Student: The target is the dual-specificity RNA pseudouridine synthase RluF from Achromobacter.

Its sequence is: MSKPPHTRAAGTLTLPRRAAASRNAPRNTARQDSKPADGSERLAKRVAALQQCSRGDAERYIEGGWVAVDGKTVEEPGFRVAPQQAVALLPGARLEPAQPVTILLHKPAGLYANDEPGSARDLILPENLMPGDRSGLRFLKRMLNGLKLATPLERAASGLLVYTQEYPVMRKLVEDARHVEHEYIAEVAGALGEGDLARLQRGLAWQGRPATPMKVSWQNETHLRFALKTPAPGFIEYVCDTAGLRLLALRRIRIGRLPMAGLAPGLWRYRLGYERF

The starting minibinder is: MDQETFDRVMDKLNELPEWDPSDLEKELPFTLEQIEQAFREVMGRDATDEELRELYEKTREYFYE

A model of the two together, with the target as the first chain:
Amino acid sequence: MSKPPHTRAAGTLTLPRRAAASRNAPRNTARQDSKPADGSERLAKRVAALQQCSRGDAERYIEGGWVAVDGKTVEEPGFRVAPQQAVALLPGARLEPAQPVTILLHKPAGLYANDEPGSARDLILPENLMPGDRSGLRFLKRMLNGLKLATPLERAASGLLVYTQEYPVMRKLVEDARHVEHEYIAEVAGALGEGDLARLQRGLAWQGRPATPMKVSWQNETHLRFALKTPAPGFIEYVCDTAGLRLLALRRIRIGRLPMAGLAPGLWRYRLGYERF
Amino acid sequence: MDQETFDRVMDKLNELPEWDPSDLEKELPFTLEQIEQAFREVMGRDATDEELRELYEKTREYFYE
């Protein structure tokens, strides 16, 4: 009790001396779950108590999408829950980590294809999952943070996009792209002259890329089918323009060995275990 | 045929050497003999004619529908 009278002098009772005197283990920064004044606590703590499991196991349940708060799934272990909120573990919960996924999206024409918000990526929502999914995979919002577009496509085109969390898929479709065939249907206006198809089939150089052979054939009077090793976005339009054709619509229908398989525009699906690019 | 059997047959077919899905002269990227062999490897027996027809149709639907 070194001091002192309660004086009205404002500066006398400021922090310095008490701060020095209260230095016993004050730097202990252990991750403590202090309770805020409203009685809320971290979801992982509540789950650990309910399941009588470790905090680490509770976090795995939450991150796996097995925990609901007031009937709504929560994937973040640090989510704060009030005492009155109902917390439940969903049936079939497992501690196994979520498996990495690959997703196929049928991009509508007019959307950008990239990894940014506001692009075709925004269509990867539970309500847009292709009917009849038999993958056995559960949708997790957090998986979107790890998905990367492997197969660029121009905004005006429609068709197949691949988003993946899997390094082998990314390697095949990006690093080894020159070995992966893509297939397109192109609706065109105009006509080809004699020998024009054969000339196109030998390939065209464009944007520093050398000419390489491609498959081109008429599907009908107004539609060309193209099959070629991973083209840069815009190449098919360049080919059409060079041949005196006007490209009206372009759709990618296959990437490697993986077809559209009935995937309707604006919908997405998981890659199935037997499917190969 | 159940879905698990179809998936296993397709897995075997996808192990085959590179095949050309853009060959417009073929009805399927696999021959009936390749489908028969894949079924045999999965099931340990020959497929019936009905099983082969079902496999053919499901495979065609996968690639083209």
């Amino acid at each position: 009790m070194s001091k002192p009278p309660h004086t009205r002098a404002a500066g006398t009772l400021t922090l310095p001396r008490r701060a020095a005197a209260s230095r016993n283990a004050p730097r202990n920064t252990a991750r403590q779950d202090s309770k805020p004044a409203d009685g809320s606590e971290r979801l992982a703590k509540r789950v650990a108590a309910l399941q009588q499991c470790s905090r680490g196991d509770a976090e795995r349940y939450i991150e796996g999408g097995w925990v609901a708060v007031d009937g709504k799934t929560v994937e973040e272990p640090g989510f704060r829950v009030a005492p009155q909120q109902a917390v439940a573990l969903l049936p079939g919960a497992r501690l196994e980590p979520a498996q990495p996924v690959t997703i196929l999206l049928h991009k509508p024409a007019g959307l950008y294809a990239n990894d940014e918000p506001g692009s075709a990526r925004d269509l990867i929502l539970p309500e847009n999952l292709m009917p009849g999914d038999r993958s056995g995979l559960r949708f997790l919002k957090r998986m979107l943070n790890g998905l990367k577009l492997a197969t660029p496509l121009e905004r005006a085109a429609s068709g197949l996009l691949v988003y993946t969390q899997e390094y082998p898929v990314m390697r095949k479709l990006v690093e080894d792209a020159r070995h992966v065939e893509h297939e397109y249907i192109a609706e065109v206006a105009g006509a080809l002259g004699e020998g024009d198809l054969a000339r196109l089939q030998r390939g065209l150089a464009w944007q520093g890329r050398p000419a390489t052979p491609m498959k081109v054939s008429w599907q009908n009077e107004t539609h060309l089918r193209f099959a070629l090793k991973t083209p840069a976005p815009g190449f098919i339009e360049y080919v059409c323009d060079t041949a005196g054709l006007r490209l009206l619509a372009l759709r990618r229908i296959r990437i490697g060995r993986l077809p559209m398989a009935g995937l309707a525009p604006g919908l997405w699906r998981y890659r199935l275990g037997y499917e190969r690019f | 045929m159940d879905q698990e059997t179809f998936d296993r047959v397709m897995d075997k077919l996808n192990e085959l050497p590179e095949w050309d899905p853009s060959d417009l002269e073929k009805e399927l990227p696999f021959t009936l003999e390749q489908i028969e062999q894949a079924f045999r490897e999965v099931m340990g027996r020959d497929a019936t004619d009905e099983e082969l027809r079902e496999l053919y149709e499901k495979t065609r639907e996968y690639f083209y529908e």

Tutor: All the structures here are computer models, and every effect on binding is predicted from them rather than measured.

Student: How does the design with Y to F at position 62 compare with the starting binder in affinity?

Tutor: It is predicted to fall far short, so the start remains our working design. Y62, in the binder's third helix, rests against the target's P259, A261, Y274 and E275, and hydrogen-bonds to E275. With phenylalanine, no reliable bound arrangement emerges. The ring survives and only the hydroxyl goes, which suggests that the hydrogen bond matters greatly.

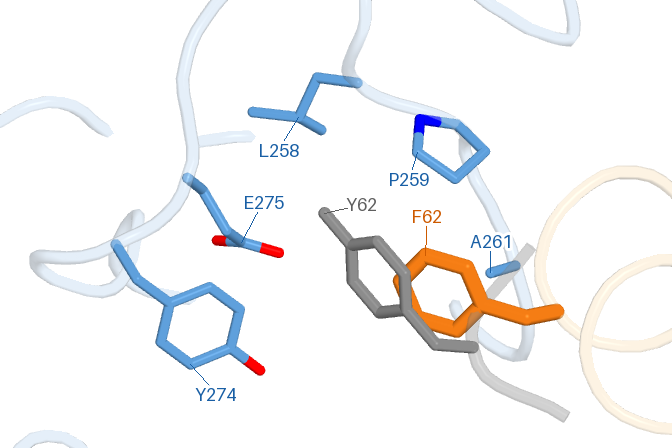
Y to F at position 62, with the old side chain gray, the new one orange, and target residues including P259, Y274 and E275 blue. The close-ups each come from a single predicted structure, whose polar contacts are dashed; only those that persist from model to model count as bonds in the text.

Student: What's the verdict on F to R at position 63 with E to D at position 65?

Tutor: Very unfavourable, with much weaker predicted binding, so neither is kept. The binder's F63 lies against target P259, while its terminal E65 only grazes target A261 and G262. The variant cannot be placed with confidence. A charged arginine is probably a poor substitute for an aromatic ring against proline, though either mutation could contribute.

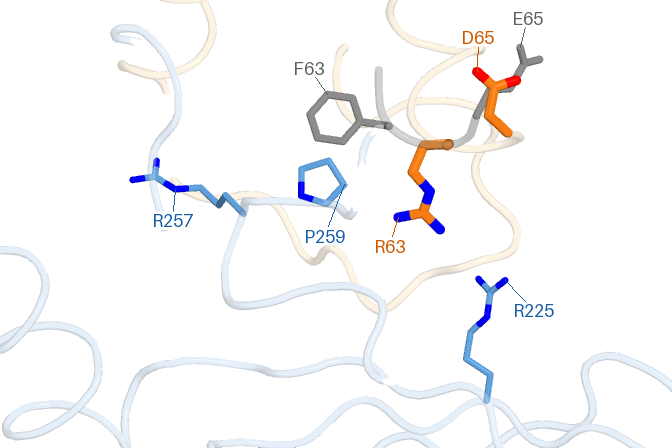
F to R at position 63 and E to D at position 65, laid onto the earlier pose, with target R225, R257 and P259.

Student: What is the net effect of L to I at position 16 with F to I at position 63?

Tutor: A large net loss in predicted binding, and both are dropped. The binder's loop residue L16 only brushes target R257, and the variant has no dependable pose. Isoleucine keeps position 63 hydrophobic, so target P259 may need a flat ring specifically, but the mutation at 16 clouds that inference.

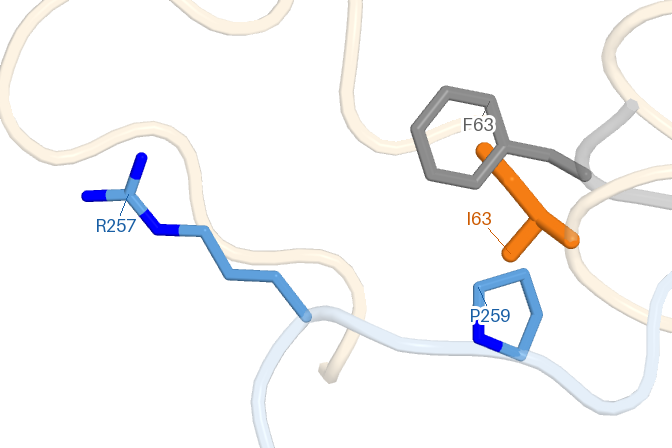
F to I at position 63, with target R257 and P259.

Student: How does Y to R at position 62 compare with the working design?

Tutor: Its predicted affinity is far lower, so tyrosine stays. The model finds no convincing way to seat this binder. Arginine could in principle pair with target E275, but it presumably cannot reproduce the ring's fit against P259, A261 and Y274.

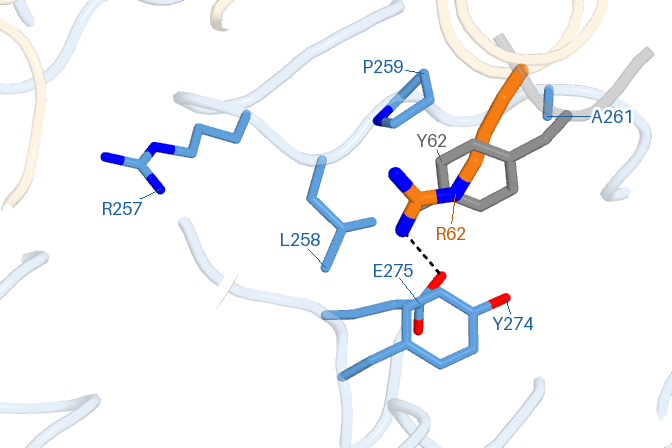
Y to R at position 62, with target P259, A261, Y274 and E275.

Student: What's the verdict on N to D at position 14?

Tutor: Unfavourable: binding is expected to be far weaker, and we keep asparagine. N14, in the binder's first helix, makes a backbone hydrogen bond with target R257, bonds to the backbone of Y274 and leans on R276. Aspartate leaves the pose uncertain. It is similar in size but lacks the amide's hydrogen-bond donor, which the target backbone may require.

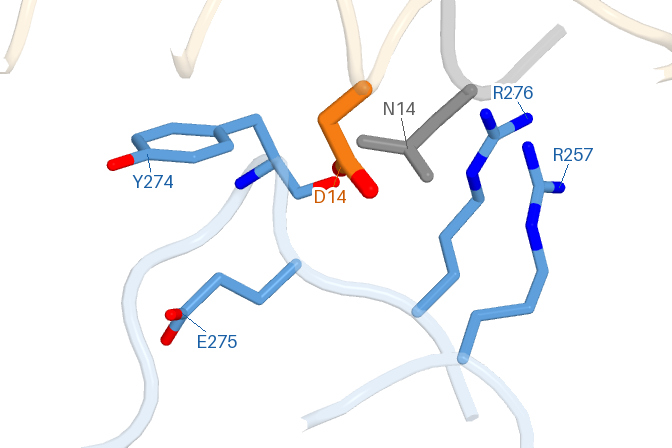
N to D at position 14, with target R257, Y274, E275 and R276.

Student: What is the net effect of S to E at position 22?

Tutor: Essentially none on predicted binding, so the working design keeps serine. In the binder's loop, S22 hydrogen-bonds to target E181 and K215, whereas glutamate finds no lasting partner. Binder P21 also leaves target R254, but backbone hydrogen bonds appear between binder L16 and target R257, and between P21 and target K215. The gains and losses may cancel.

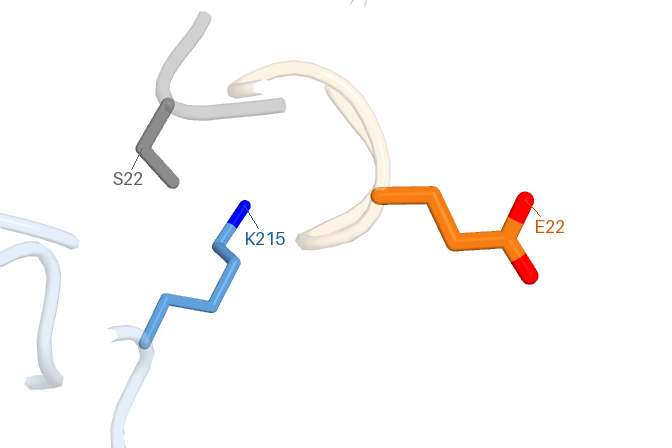
S to E at position 22, with the old binder laid onto the new pose beside target K215.

Student: How does E to D at position 15 compare with the working design?

Tutor: It is predicted to outperform it, and becomes the new working design. E15, in the first helix, has no steady contact with the target, but D15 forms a salt bridge with target R276. The charge is the same, so the shorter side chain probably holds it in a more useful place.

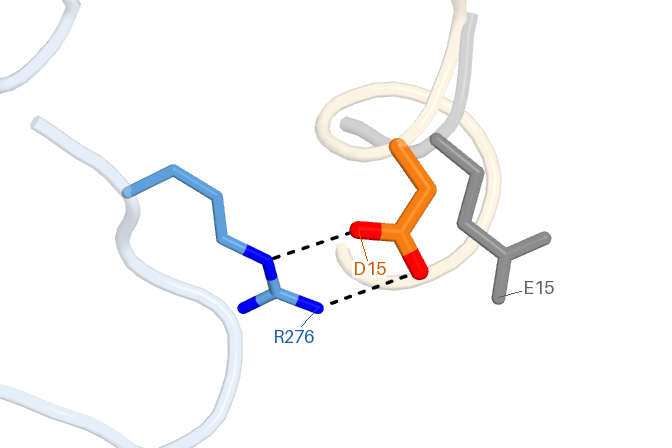
E to D at position 15, with target R276.

Student: What's the verdict on Q to H at position 3?

Tutor: Favourable: modelled binding improves, and H3 is carried forward alongside D15. Near the start of the first helix, both glutamine and histidine rest against target R134, so the contacts alone don't explain the gain. Perhaps the ring sits better against arginine's flat guanidinium group.

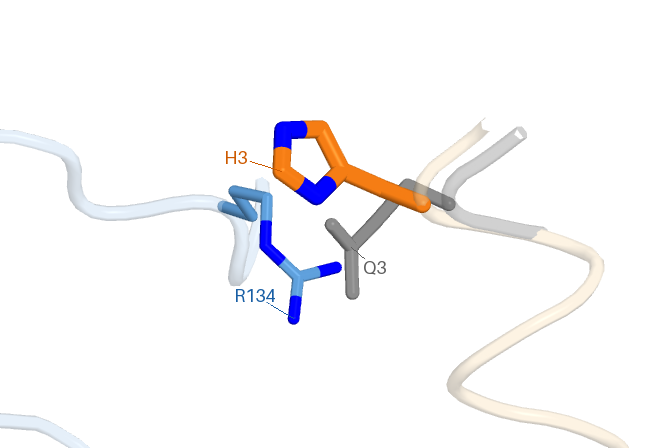
Q to H at position 3, with target R134.

Student: What is the net effect of M to V at position 10 with Y to H at position 62?

Tutor: A large loss in computed binding, so neither is adopted. The binder's M10 and Y62 both touch target Y274, from the first and third helices, and the variant has no trustworthy pose. Both replacements are smaller and might leave Y274 poorly covered, while histidine may not reach target E275. Their shares of the loss cannot be separated.

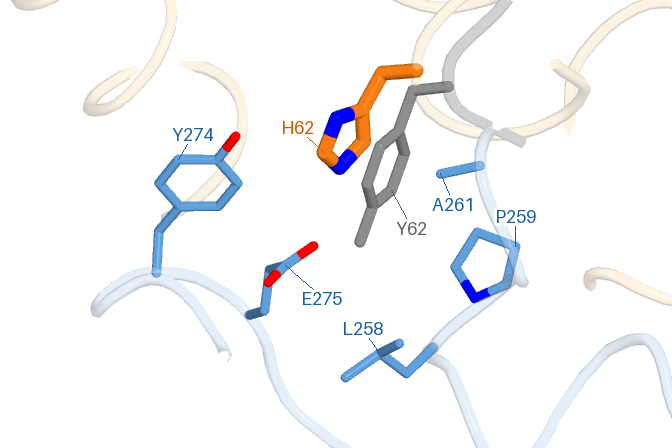
Y to H at position 62, with target P259, A261, Y274 and E275.

Student: How does D to V at position 15 compare in affinity?

Tutor: It falls short of the working design in the prediction, so D15 stays. Valine cannot form the salt bridge with target R276 and merely skims R257 and R276. With the glutamate result, this suggests that the position needs both a negative charge and the right reach.

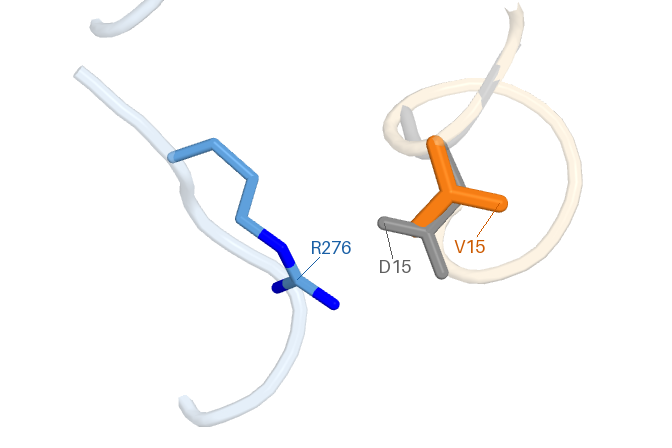
D to V at position 15, with target R276.

Student: What's the verdict on H to K at position 3?

Tutor: Unfavourable, with weaker predicted binding, and histidine is retained. H3 sits against target R134, while lysine hardly meets it. Repulsion between the positive side chains is a plausible cause, and one that glutamine and a mostly neutral histidine would avoid.

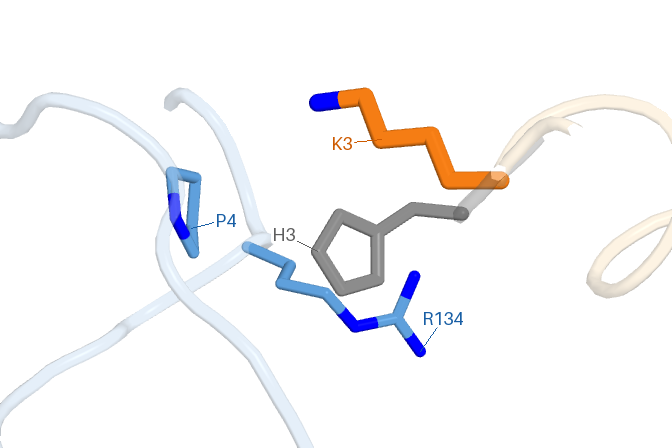
H to K at position 3, with target P4 and R134.

Student: What is the net effect of Y to I at position 62 with E to H at position 65?

Tutor: A heavy loss in expected binding, leaving the working design unchanged. In that design, binder E65 shares a backbone-to-backbone hydrogen bond with target G262, and Y62 keeps its usual contacts. The variant's placement is unresolved. A backbone bond need not depend on the side chain, so the likelier cause is isoleucine, which has neither tyrosine's ring nor its hydroxyl.

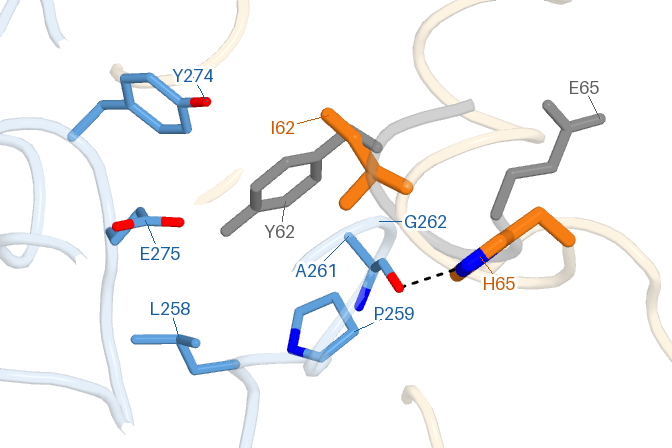
Y to I at position 62 and E to H at position 65, with target P259, A261, G262, Y274 and E275.

Student: How does S to G at position 22 with L to H at position 28 compare with the working design?

Tutor: It is predicted to outperform it by a wide margin, and both mutations are carried forward. S22 touches and hydrogen-bonds to target K215, and G22 holds that residue through a backbone hydrogen bond. Nearby, binder P21 gains contact with target R257, and binder L24 with K215. Glycine's small size and flexibility may let the loop settle closer. Neither leucine nor histidine at loop position 28 makes steady contact with the target, but an indirect effect is possible, so the credit belongs to the pair.

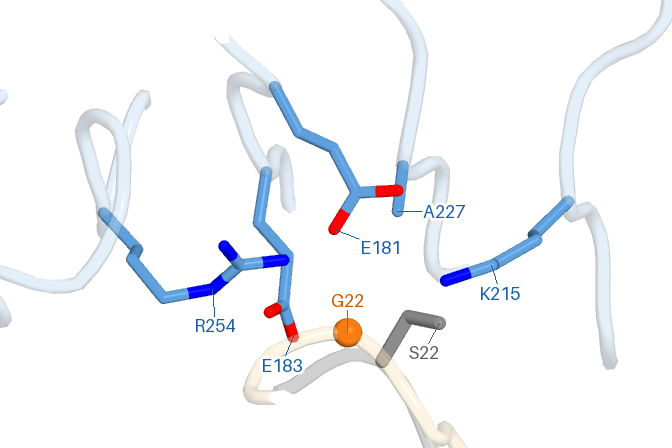
S to G at position 22, with target E181, E183, K215, A227 and R254.

Student: What's the verdict on G to D at position 22?

Tutor: Strongly unfavourable for predicted binding, so glycine stays. Aspartate touches target K215 and forms a salt bridge with R225, but it also sits near the target's negative E183. The backbone bond to K215 goes, as do the contacts of binder P21 with target R257 and binder L24 with K215. Added bulk and repulsion seem to cost more than the salt bridge returns.

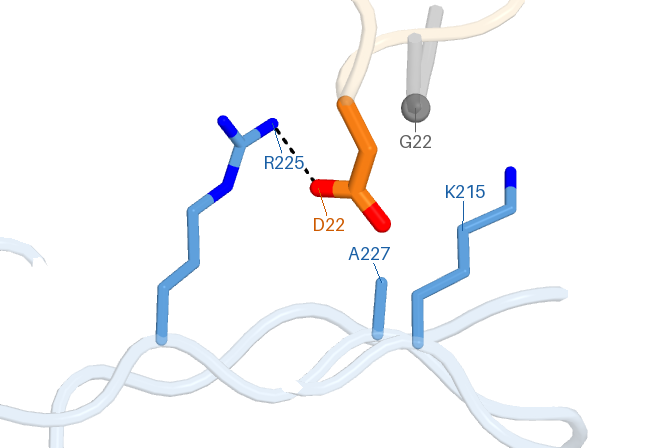
G to D at position 22, with the old binder laid onto the new pose beside target K215, R225 and A227.

Student: What is the net effect of D to E at position 11 with Y to Q at position 62?

Tutor: A large net loss in modelled binding, and neither is kept. Either acid at position 11, in the first helix, pairs with target R276. Q62 touches target A261 and hydrogen-bonds to Y274, but gives up tyrosine's contacts with P259 and E275. Binder N14 also slips off target R276. This points toward position 62 without isolating it.

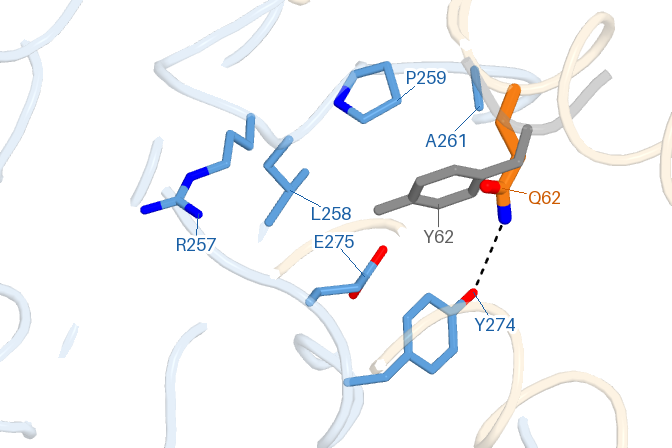
Y to Q at position 62, with target P259, A261, Y274 and E275.

Student: How does D to L at position 7 with Y to R at position 62 compare in affinity?

Tutor: It is predicted to fall far below the working design, so both are discarded. In the first helix, leucine still touches target Y274 but loses aspartate's salt bridge with R134. R62 contacts and hydrogen-bonds to target Y274 and pairs with E275, yet leaves P259 and A261 and approaches the positive R269. Binder N14 loses its hold on target Y274 and R276. Arginine at 62 is already damaging alone, so the cost of L7 is unclear.

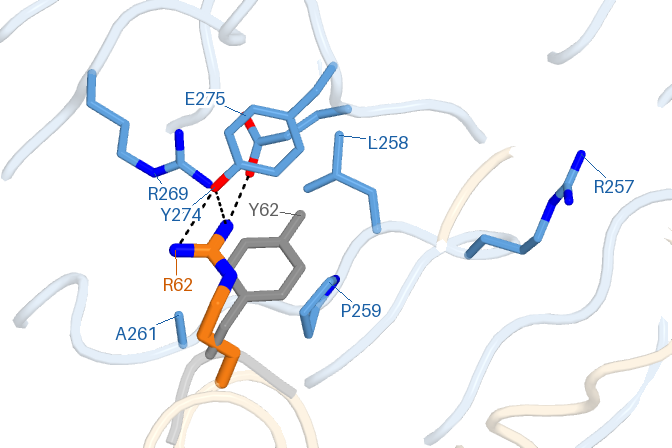
Y to R at position 62, with target P259, A261, R269, Y274 and E275.

Student: Which design comes out best overall?

Tutor: The one combining Q to H at position 3, E to D at position 15, S to G at position 22 and L to H at position 28. It is predicted to bind far better than the start, with a confidently modelled interface.

Its sequence is: MDHETFDRVMDKLNDLPEWDPGDLEKEHPFTLEQIEQAFREVMGRDATDEELRELYEKTREYFYE

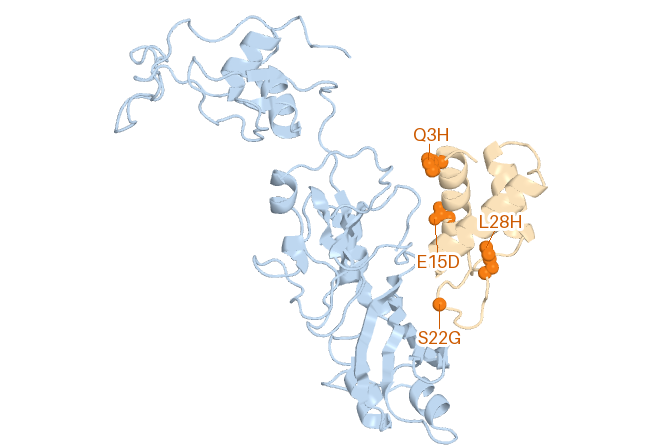
The whole final complex, with the target pale blue, the binder pale orange and the side chains that differ from the start as orange spheres.

Student: What does this target want from a binder?

Tutor: The predictions favour a first helix that meets the target's arginines with well-placed acids: D7 for R134, D11 for R276, and D15 for R257 and R276. On that helix, H3 rests on target R134, while F6, D7 and M10 gather around target Y274 and the neutral N14 bonds to its backbone.

In the binder's loop, they favour glycine at 22, seen together with H28. W19 and P21 lie against target R257, D20 pairs with target K215, and L24 covers target K215, V216 and R225. In the third helix, they favour aromatic rings against target P259: phenylalanine at 63 and especially tyrosine at 62, which also bonds to target E275.

They argue against replacing Y62, even with phenylalanine, and against lysine at 3, aspartate at 14 or 22, and valine at 15. Replacing F63 or M10 also looks risky, although that evidence comes only from paired mutations.